Interviewer: The target is acylphosphatase from Aminobacterium colombiense: MKKQVRVLITGHVQGIGFRTSVRRAARRLHVTGWVKNNIDGSVEALFQGELTDVNSLLEWCEKGPFLSCVENVESIWQPLLKEFEDFSIHFE

The starting nanobody, numbered sequentially along its chain: QVQLVESGGGLVQPGGRLRLSCAASGFTSGIQLVQWYRQSPGTERELVAAIEIGGGETDYGDSVKGRFTISRDNAKTTVYLEMNSLKPEDTATYYCSAIQRHKEYWGRGTQVTVSS

Here is the predicted structure of the unmutated complex.
Amino acid sequence: MKKQVRVLITGHVQGIGFRTSVRRAARRLHVTGWVKNNIDGSVEALFQGELTDVNSLLEWCEKGPFLSCVENVESIWQPLLKEFEDFSIHFE
Amino acid sequence: QVQLVESGGGLVQPGGRLRLSCAASGFTSGIQLVQWYRQSPGTERELVAAIEIGGGETDYGDSVKGRFTISRDNAKTTVYLEMNSLKPEDTATYYCSAIQRHKEYWGRGTQVTVSS
């Protein structure tokens, strides 16, 4: 069963290729959804996939890509009512 | 570990009502999401309804929206599914699941049969 999680990533996480790195990691893990930069400096994402794959991506996010400083990864599990077919970068 | 037990299933006529219960026991602290799924023979499990335990937000699958209501008790250890205006197509085994600290737990299911 695929699951959905809403994610908020805080710290020094913008302007360093974080979104592109998340998309690459998500696709490798067969996780769909999206990632975006928020105005407040956080990165927000929605991950859909098998529970183990989504958990692996969350663990990756806690470390972050080179040059990031991830302070917190907050996750809120949600019902999966509508599937995404790919992983995309959203712009506000 | 969380243990989940569903109850309240049975045989009901079309247009009827049933109330399912999902009782959680064991270490229930940290349960974030409780969901009802259903499955008919030869099909995949279908999400029916969900409730976020902390904030109480609810969501429903399109086929049950407006007819089913998910709720929780004040102790947040029992989640209910009120099923109204039942149709033959609602016949299925109903399963409850809970997500706690990135792990998912399932009950064994309760049968609902809607037939004349």

Designer: Every structure and outcome here is computed by prediction rather than measured.

Interviewer: H102 in the binder's CDR3 rests against the target's W77, hydrogen-bonds to it, and makes a backbone hydrogen bond with the target's N55. What does H102F do to the strength of the complex?

Designer: It is predicted to weaken it greatly, leaving no reliable binding pose. Phenylalanine keeps a ring but cannot hydrogen-bond through its side chain, so histidine's polarity or smaller size may matter here.

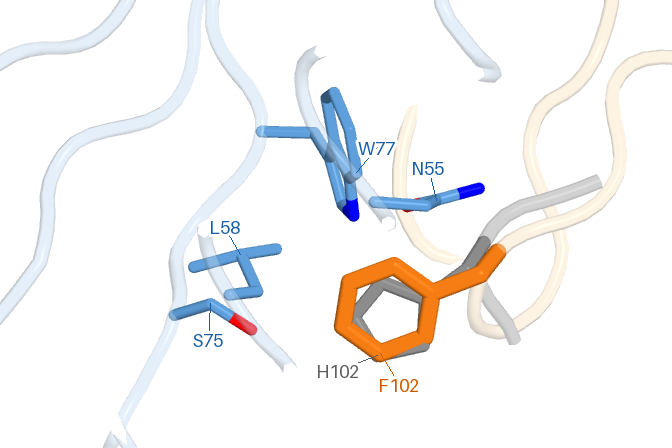
H102F overlaid on the earlier pose near target N55, L58 and W77, with the old side chain gray, the new one orange and target residues blue. Here and below, any dashes link polar atoms that lie close in one sampled model; the text goes by what most predictions agree on, which may be fewer bonds.

Interviewer: A50 in CDR2 sits against the target's P79, and K103 in CDR3 grazes its L51. If we make A50Y/K103R, do we lose affinity?

Designer: Yes, predicted affinity falls steeply, and the binder cannot be placed with confidence. I suspect tyrosine crowds the proline, but the two mutations cannot be separated.

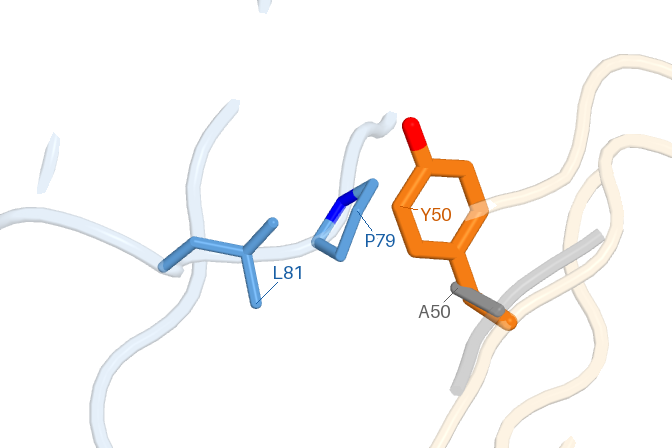
A50Y beside target P79 and L81.

Interviewer: I99 in CDR3 lies against the target's W77. For A50Y/I99V, pairing it with that same P79 contact, which way does binding move?

Designer: Sharply downward in the prediction, again without a trustworthy pose. One mutation adds bulk and the other removes it, and either could be responsible.

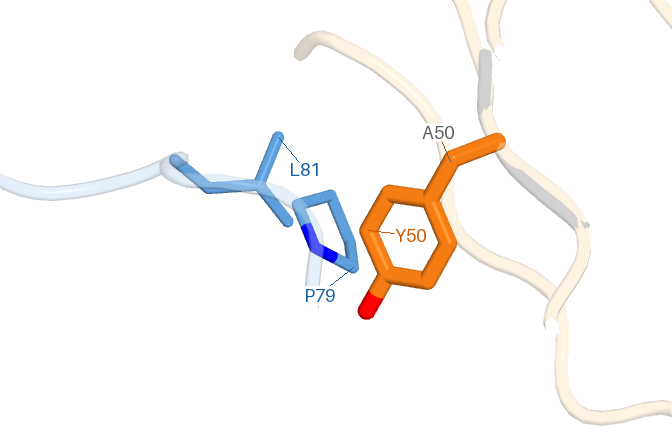
A50Y overlaid on the earlier pose, with target P79 and L81.

Interviewer: How would binding shift with I99V alone, changing only that contact with the target's W77?

Designer: It is expected to weaken greatly, with no dependable pose. Valine is just one carbon smaller, which suggests this position needs enough reach to cover the tryptophan ring. The starting design remains the running best.

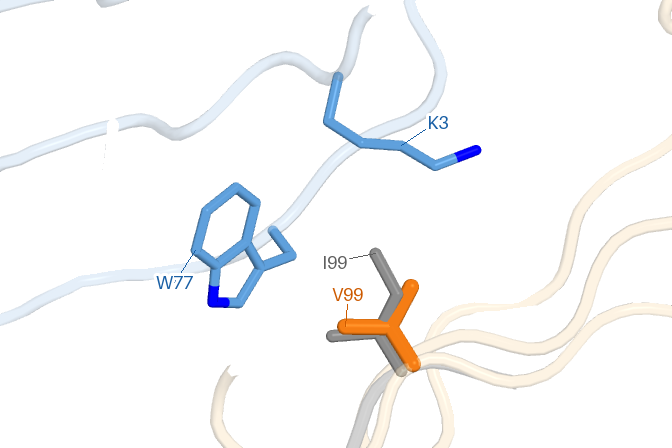
I99V with target K3 and W77.

Interviewer: D59 in CDR2 presses against the target's P79 and L81. What does D59S do to the complex?

Designer: It strengthens it greatly in the prediction and becomes the running best. Serine only brushes those two residues, and the binder's L47 loses its contact with L81, so added packing is not the explanation. Removing a charge from beside two nonpolar side chains may be what helps.

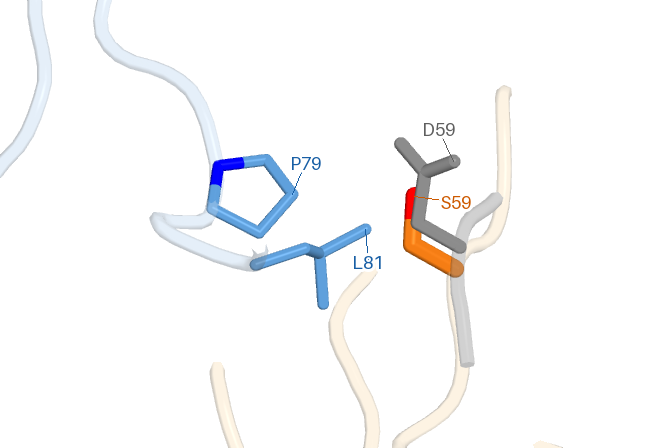
D59S with target P79 and L81.

Interviewer: E52 in CDR2 skims the target from I76 to P79, while E104 in CDR3 lies against the target's K3 and forms a salt bridge with it. Does E52L/E104Q cost us affinity?

Designer: Yes, predicted affinity drops heavily, and no convincing pose emerges. Glutamine cannot supply the negative charge that pairs with the lysine. That is a plausible cause, though the leucine could contribute too.

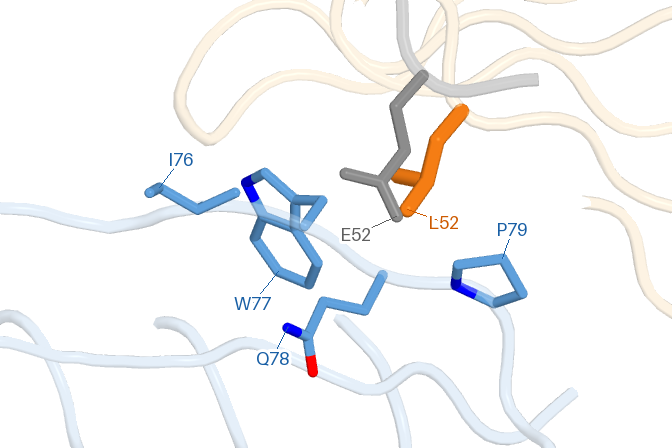
E52L with target I76, W77, Q78 and P79.

Interviewer: E52I/H102Y changes that lightly touching glutamate and the histidine bonded to the target's N55 and W77. Which direction does binding take?

Designer: Downward: modelled binding plainly deteriorates. I52 just reaches W77. Y102 keeps the backbone bond to N55 and leans on that residue but lets go of W77, which gains a hydrogen bond from the binder's Q32. Tyrosine may fit less well than histidine, or position 52 may prefer a polar group.

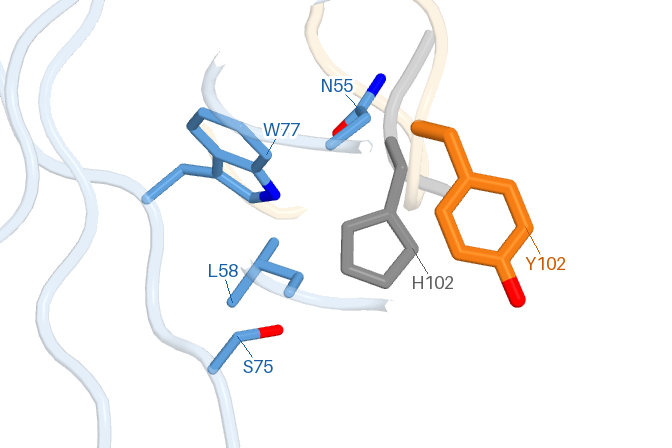
H102Y with target N55, L58, S75 and W77.

Interviewer: L33 in CDR1 covers the target's W77, Q78 and P79, and I99 also meets W77. How would binding shift with L33I/I99M?

Designer: It would probably not shift, so the running best stands. Both new residues keep the old contacts, presumably because they are hydrophobic and of similar size. The binder's H102 trades its W77 contacts for packing against the target's N55, while its Q32 bonds to the backbone of W77.

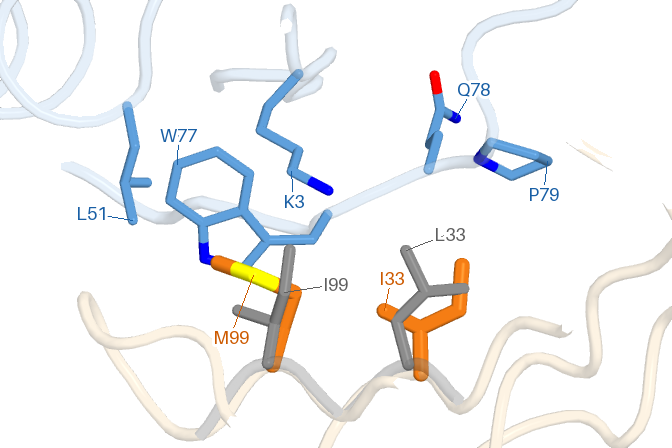
L33I/I99M with target K3, L51, W77, Q78 and P79.

Interviewer: A50 rests on the target's P79, and S59 has slight contact with P79 and L81. What does A50D/S59T do to the strength of the complex?

Designer: The prediction is a much weaker complex. Both new side chains meet P79. Around the target's K3, the binder's Q35 gains a hydrogen bond and I99 gains contact, while E104 loses its packing. A carboxylate against a proline ring is likely costly, although threonine may share the blame.

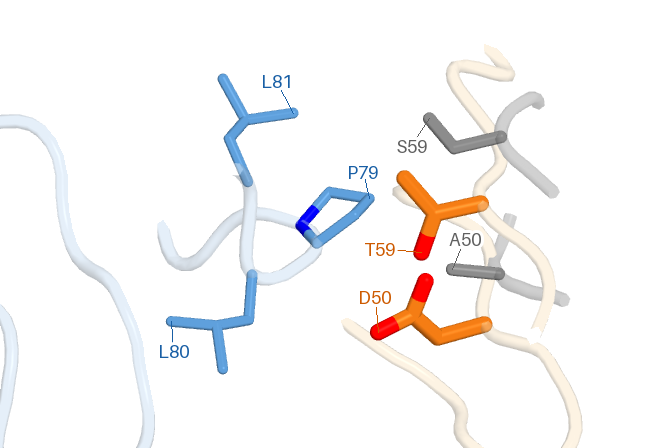
A50D/S59T with target P79, L80 and L81.

Interviewer: I99 has the target's W77 as its packing partner. If we make I99F, do we lose affinity?

Designer: No, we gain predicted affinity, and this is the new running best. Phenylalanine keeps W77 and also reaches the target's K3 and L51, while the binder's Q32 bonds to the W77 backbone. The broad ring seems to fill space that isoleucine leaves open, linking residues from two strands and a helix.

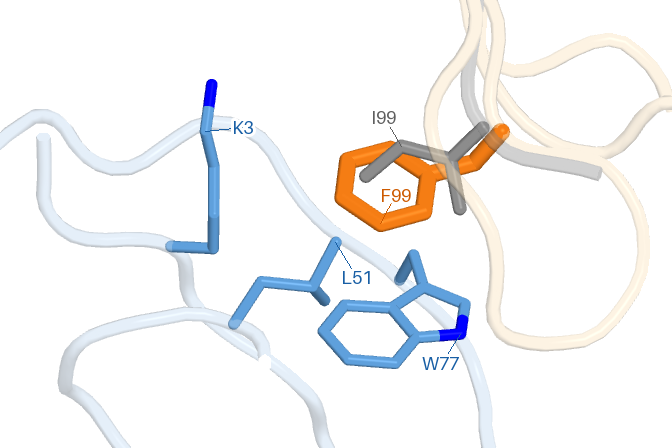
I99F with target K3, L51 and W77.

Interviewer: S59 lightly meets the target's P79 and L81, and E104 holds the salt bridge to its K3. Which way does binding go with S59A/E104A?

Designer: Far downward, by prediction, and the pose becomes uncertain. Serine to alanine removes only a hydroxyl, whereas glutamate to alanine removes both the charge and most of the side chain lying along the lysine. I suspect the latter, without a single mutation to confirm it.

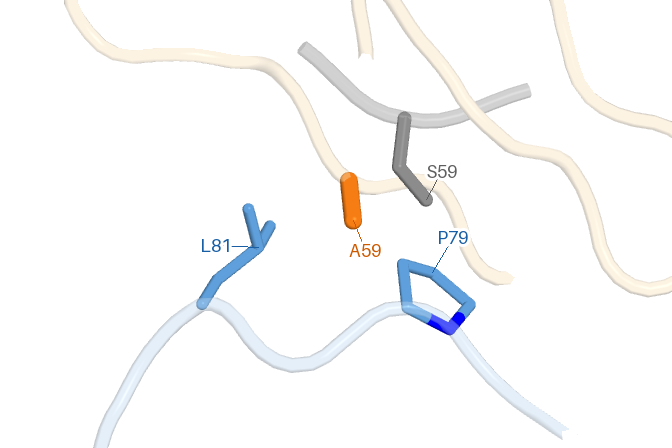
S59A with target P79 and L81.

Interviewer: F99 contacts the target's K3, L51 and W77, and E104 pairs with that same lysine. How would binding shift with F99Y/E104R?

Designer: It would likely weaken a great deal, as no credible pose is found. Arginine puts a positive charge opposite the lysine, and tyrosine brings a hydroxyl into a largely nonpolar spot. Either could hurt, so this says little about tyrosine alone.

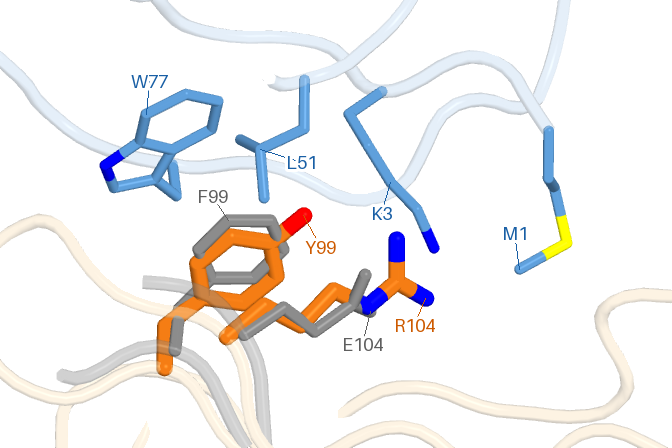
F99Y/E104R overlaid on the earlier pose, with target M1, K3, L51 and W77.

Interviewer: Back at the alanine against the target's P79, what does A50F do to the complex?

Designer: It weakens it greatly in the model. The ring still meets P79, but the binder's L47 loses that proline, its L33 loses the target's W77, and its Y37 loses a hydrogen bond to the target's K3. The extra bulk appears to wedge the surfaces apart.

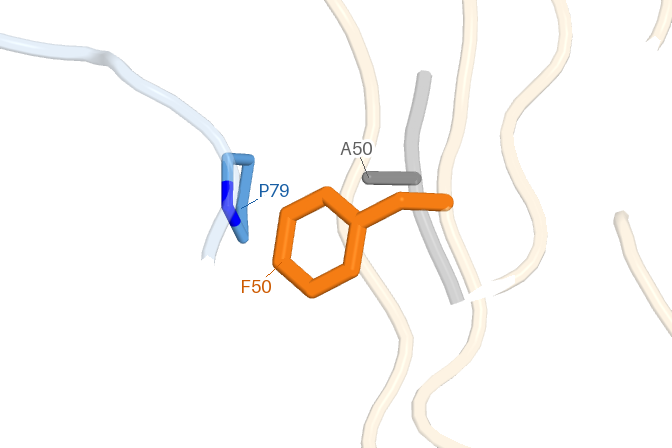
A50F with target P79.

Interviewer: L33 lies across the target's W77, Q78 and P79. Do we lose affinity with L33D?

Designer: Yes, computed affinity falls a long way, with no well-defined pose. Aspartate replaces a greasy surface with a charge that favors water, probably a poor match for the tryptophan and proline rings.

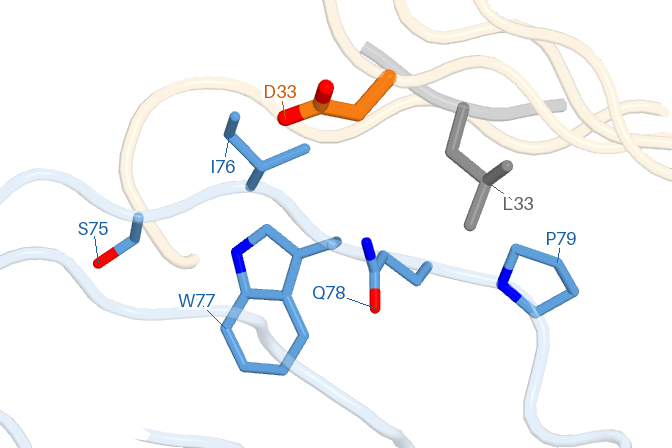
L33D with target S75, I76, W77, Q78 and P79.

Interviewer: F99 spans the target's K3, L51 and W77. For F99L, what is the direction of any change?

Designer: Downward: predicted binding is plainly poorer. Leucine keeps only W77, and the binder's H102 loses its hydrogen bond to that tryptophan. Hydrophobicity alone apparently cannot replace the reach of the ring.

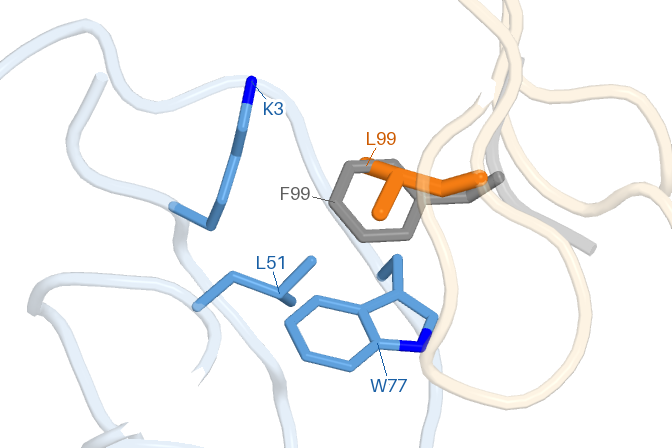
F99L with target K3, L51 and W77.

Interviewer: How would binding shift if A50, against the target's P79, took on the mutation A50L?

Designer: It is expected to weaken severely, and the binder has no reliable placement. Leucine is nonpolar and smaller than phenylalanine, yet still seems too large. Every larger residue tried here has come with a heavy predicted loss, which points to a tight space.

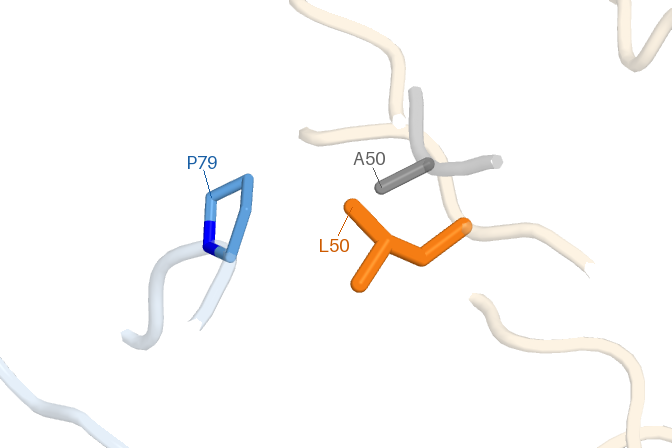
A50L with target P79.

Interviewer: In the running best, E52 only grazes the target's P79, and R101 in CDR3 makes a backbone hydrogen bond with the target's W77. What does E52Q/R101K do to the complex?

Designer: It plainly strengthens it in the prediction and becomes the running best. Q52 hydrogen-bonds to the backbone of W77, and K101 keeps the existing bond, though the binder's Q32 loses one to the backbone of the target's S75. Glutamine's amide can donate a hydrogen bond where glutamate cannot, a possible reason for the gain, but the lysine may also contribute.

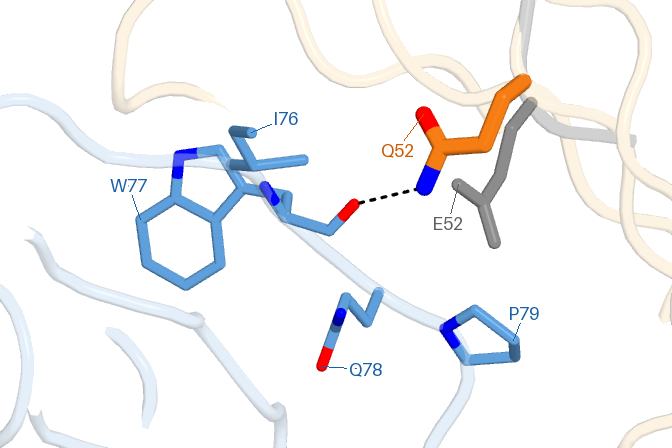
E52Q with target I76, W77, Q78 and P79.

Interviewer: With Q52 and K101 in place, F99 still touches the target's K3, L51 and W77. Does F99L cost affinity in this setting?

Designer: Yes, predicted affinity plainly falls. Leucine again holds only W77. The binder's H102 leaves W77 for extra contact with the target's N55, and its R45 meets the target's M1, but these gains do not seem to make up for the ring.

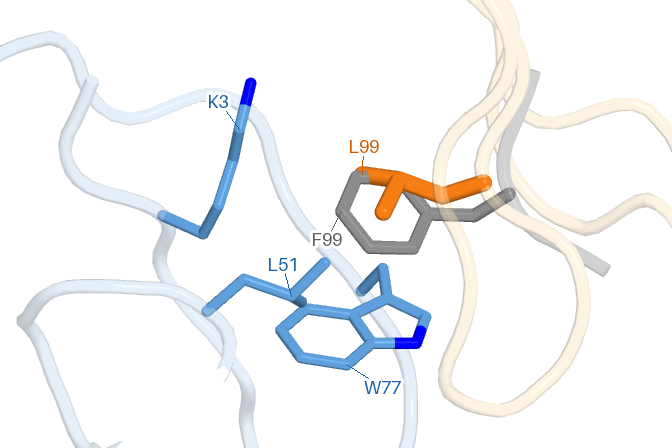
F99L with target K3, L51 and W77.

Interviewer: S59D/F99L combines that mutation with a change to the serine brushing the target's P79 and L81. Which way does binding move?

Designer: Downward in the prediction, a plain loss. D59 sits against P79 and L81 again, L99 keeps only W77, and the binder's H102 and R45 shift as before. F99L alone gives a broadly similar result, so the aspartate's share is unclear.

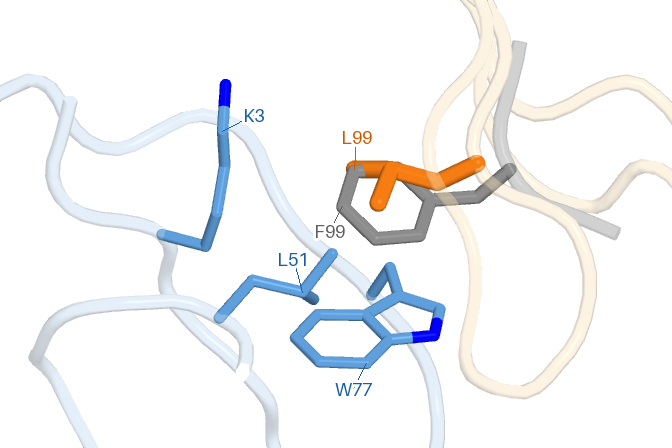
F99L, from the S59D/F99L design, with target K3, L51 and W77.

Interviewer: Which design is best overall?

Designer: The one carrying E52Q/D59S/I99F/R101K. It has a confidently modelled interface and is predicted to bind far better than the start: QVQLVESGGGLVQPGGRLRLSCAASGFTSGIQLVQWYRQSPGTERELVAAIQIGGGETSYGDSVKGRFTISRDNAKTTVYLEMNSLKPEDTATYYCSAFQKHKEYWGRGTQVTVSS

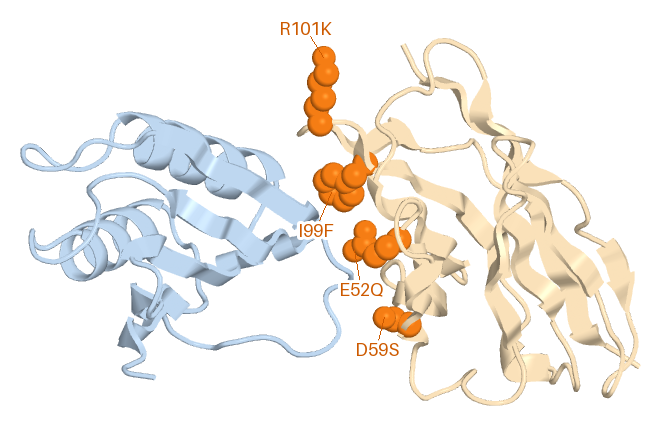
The whole final complex, with the target pale blue, the binder pale orange and the side chains that differ from the start as orange spheres.

Interviewer: What does this target want from a binder?

Designer: The predictions favor nonpolar cover over the target's stretch from W77 to L81, with polar partners around it. On the binder, that means phenylalanine at 99 to span the target's K3, L51 and W77, and a hydrophobic residue such as leucine at 33. Alanine at 50 fits against the target's P79, alongside framework L47, and small, neutral serine is preferred to aspartate at 59.

Among the binder's polar residues, the predictions favor keeping H102, which bonds to the target's N55 and W77, and E104, which pairs with its K3, although 104 is never changed alone. Q52 and K101, favored as a pair, both hydrogen-bond to W77. Framework Y37 bonds to K3 and, with W106, covers the target's M1.

They disfavor anything bulkier at 50, a negative charge at 33 or beside the target's P79, valine or leucine in place of the ring at 99, phenylalanine at 102, and designs that give up the acid opposite K3.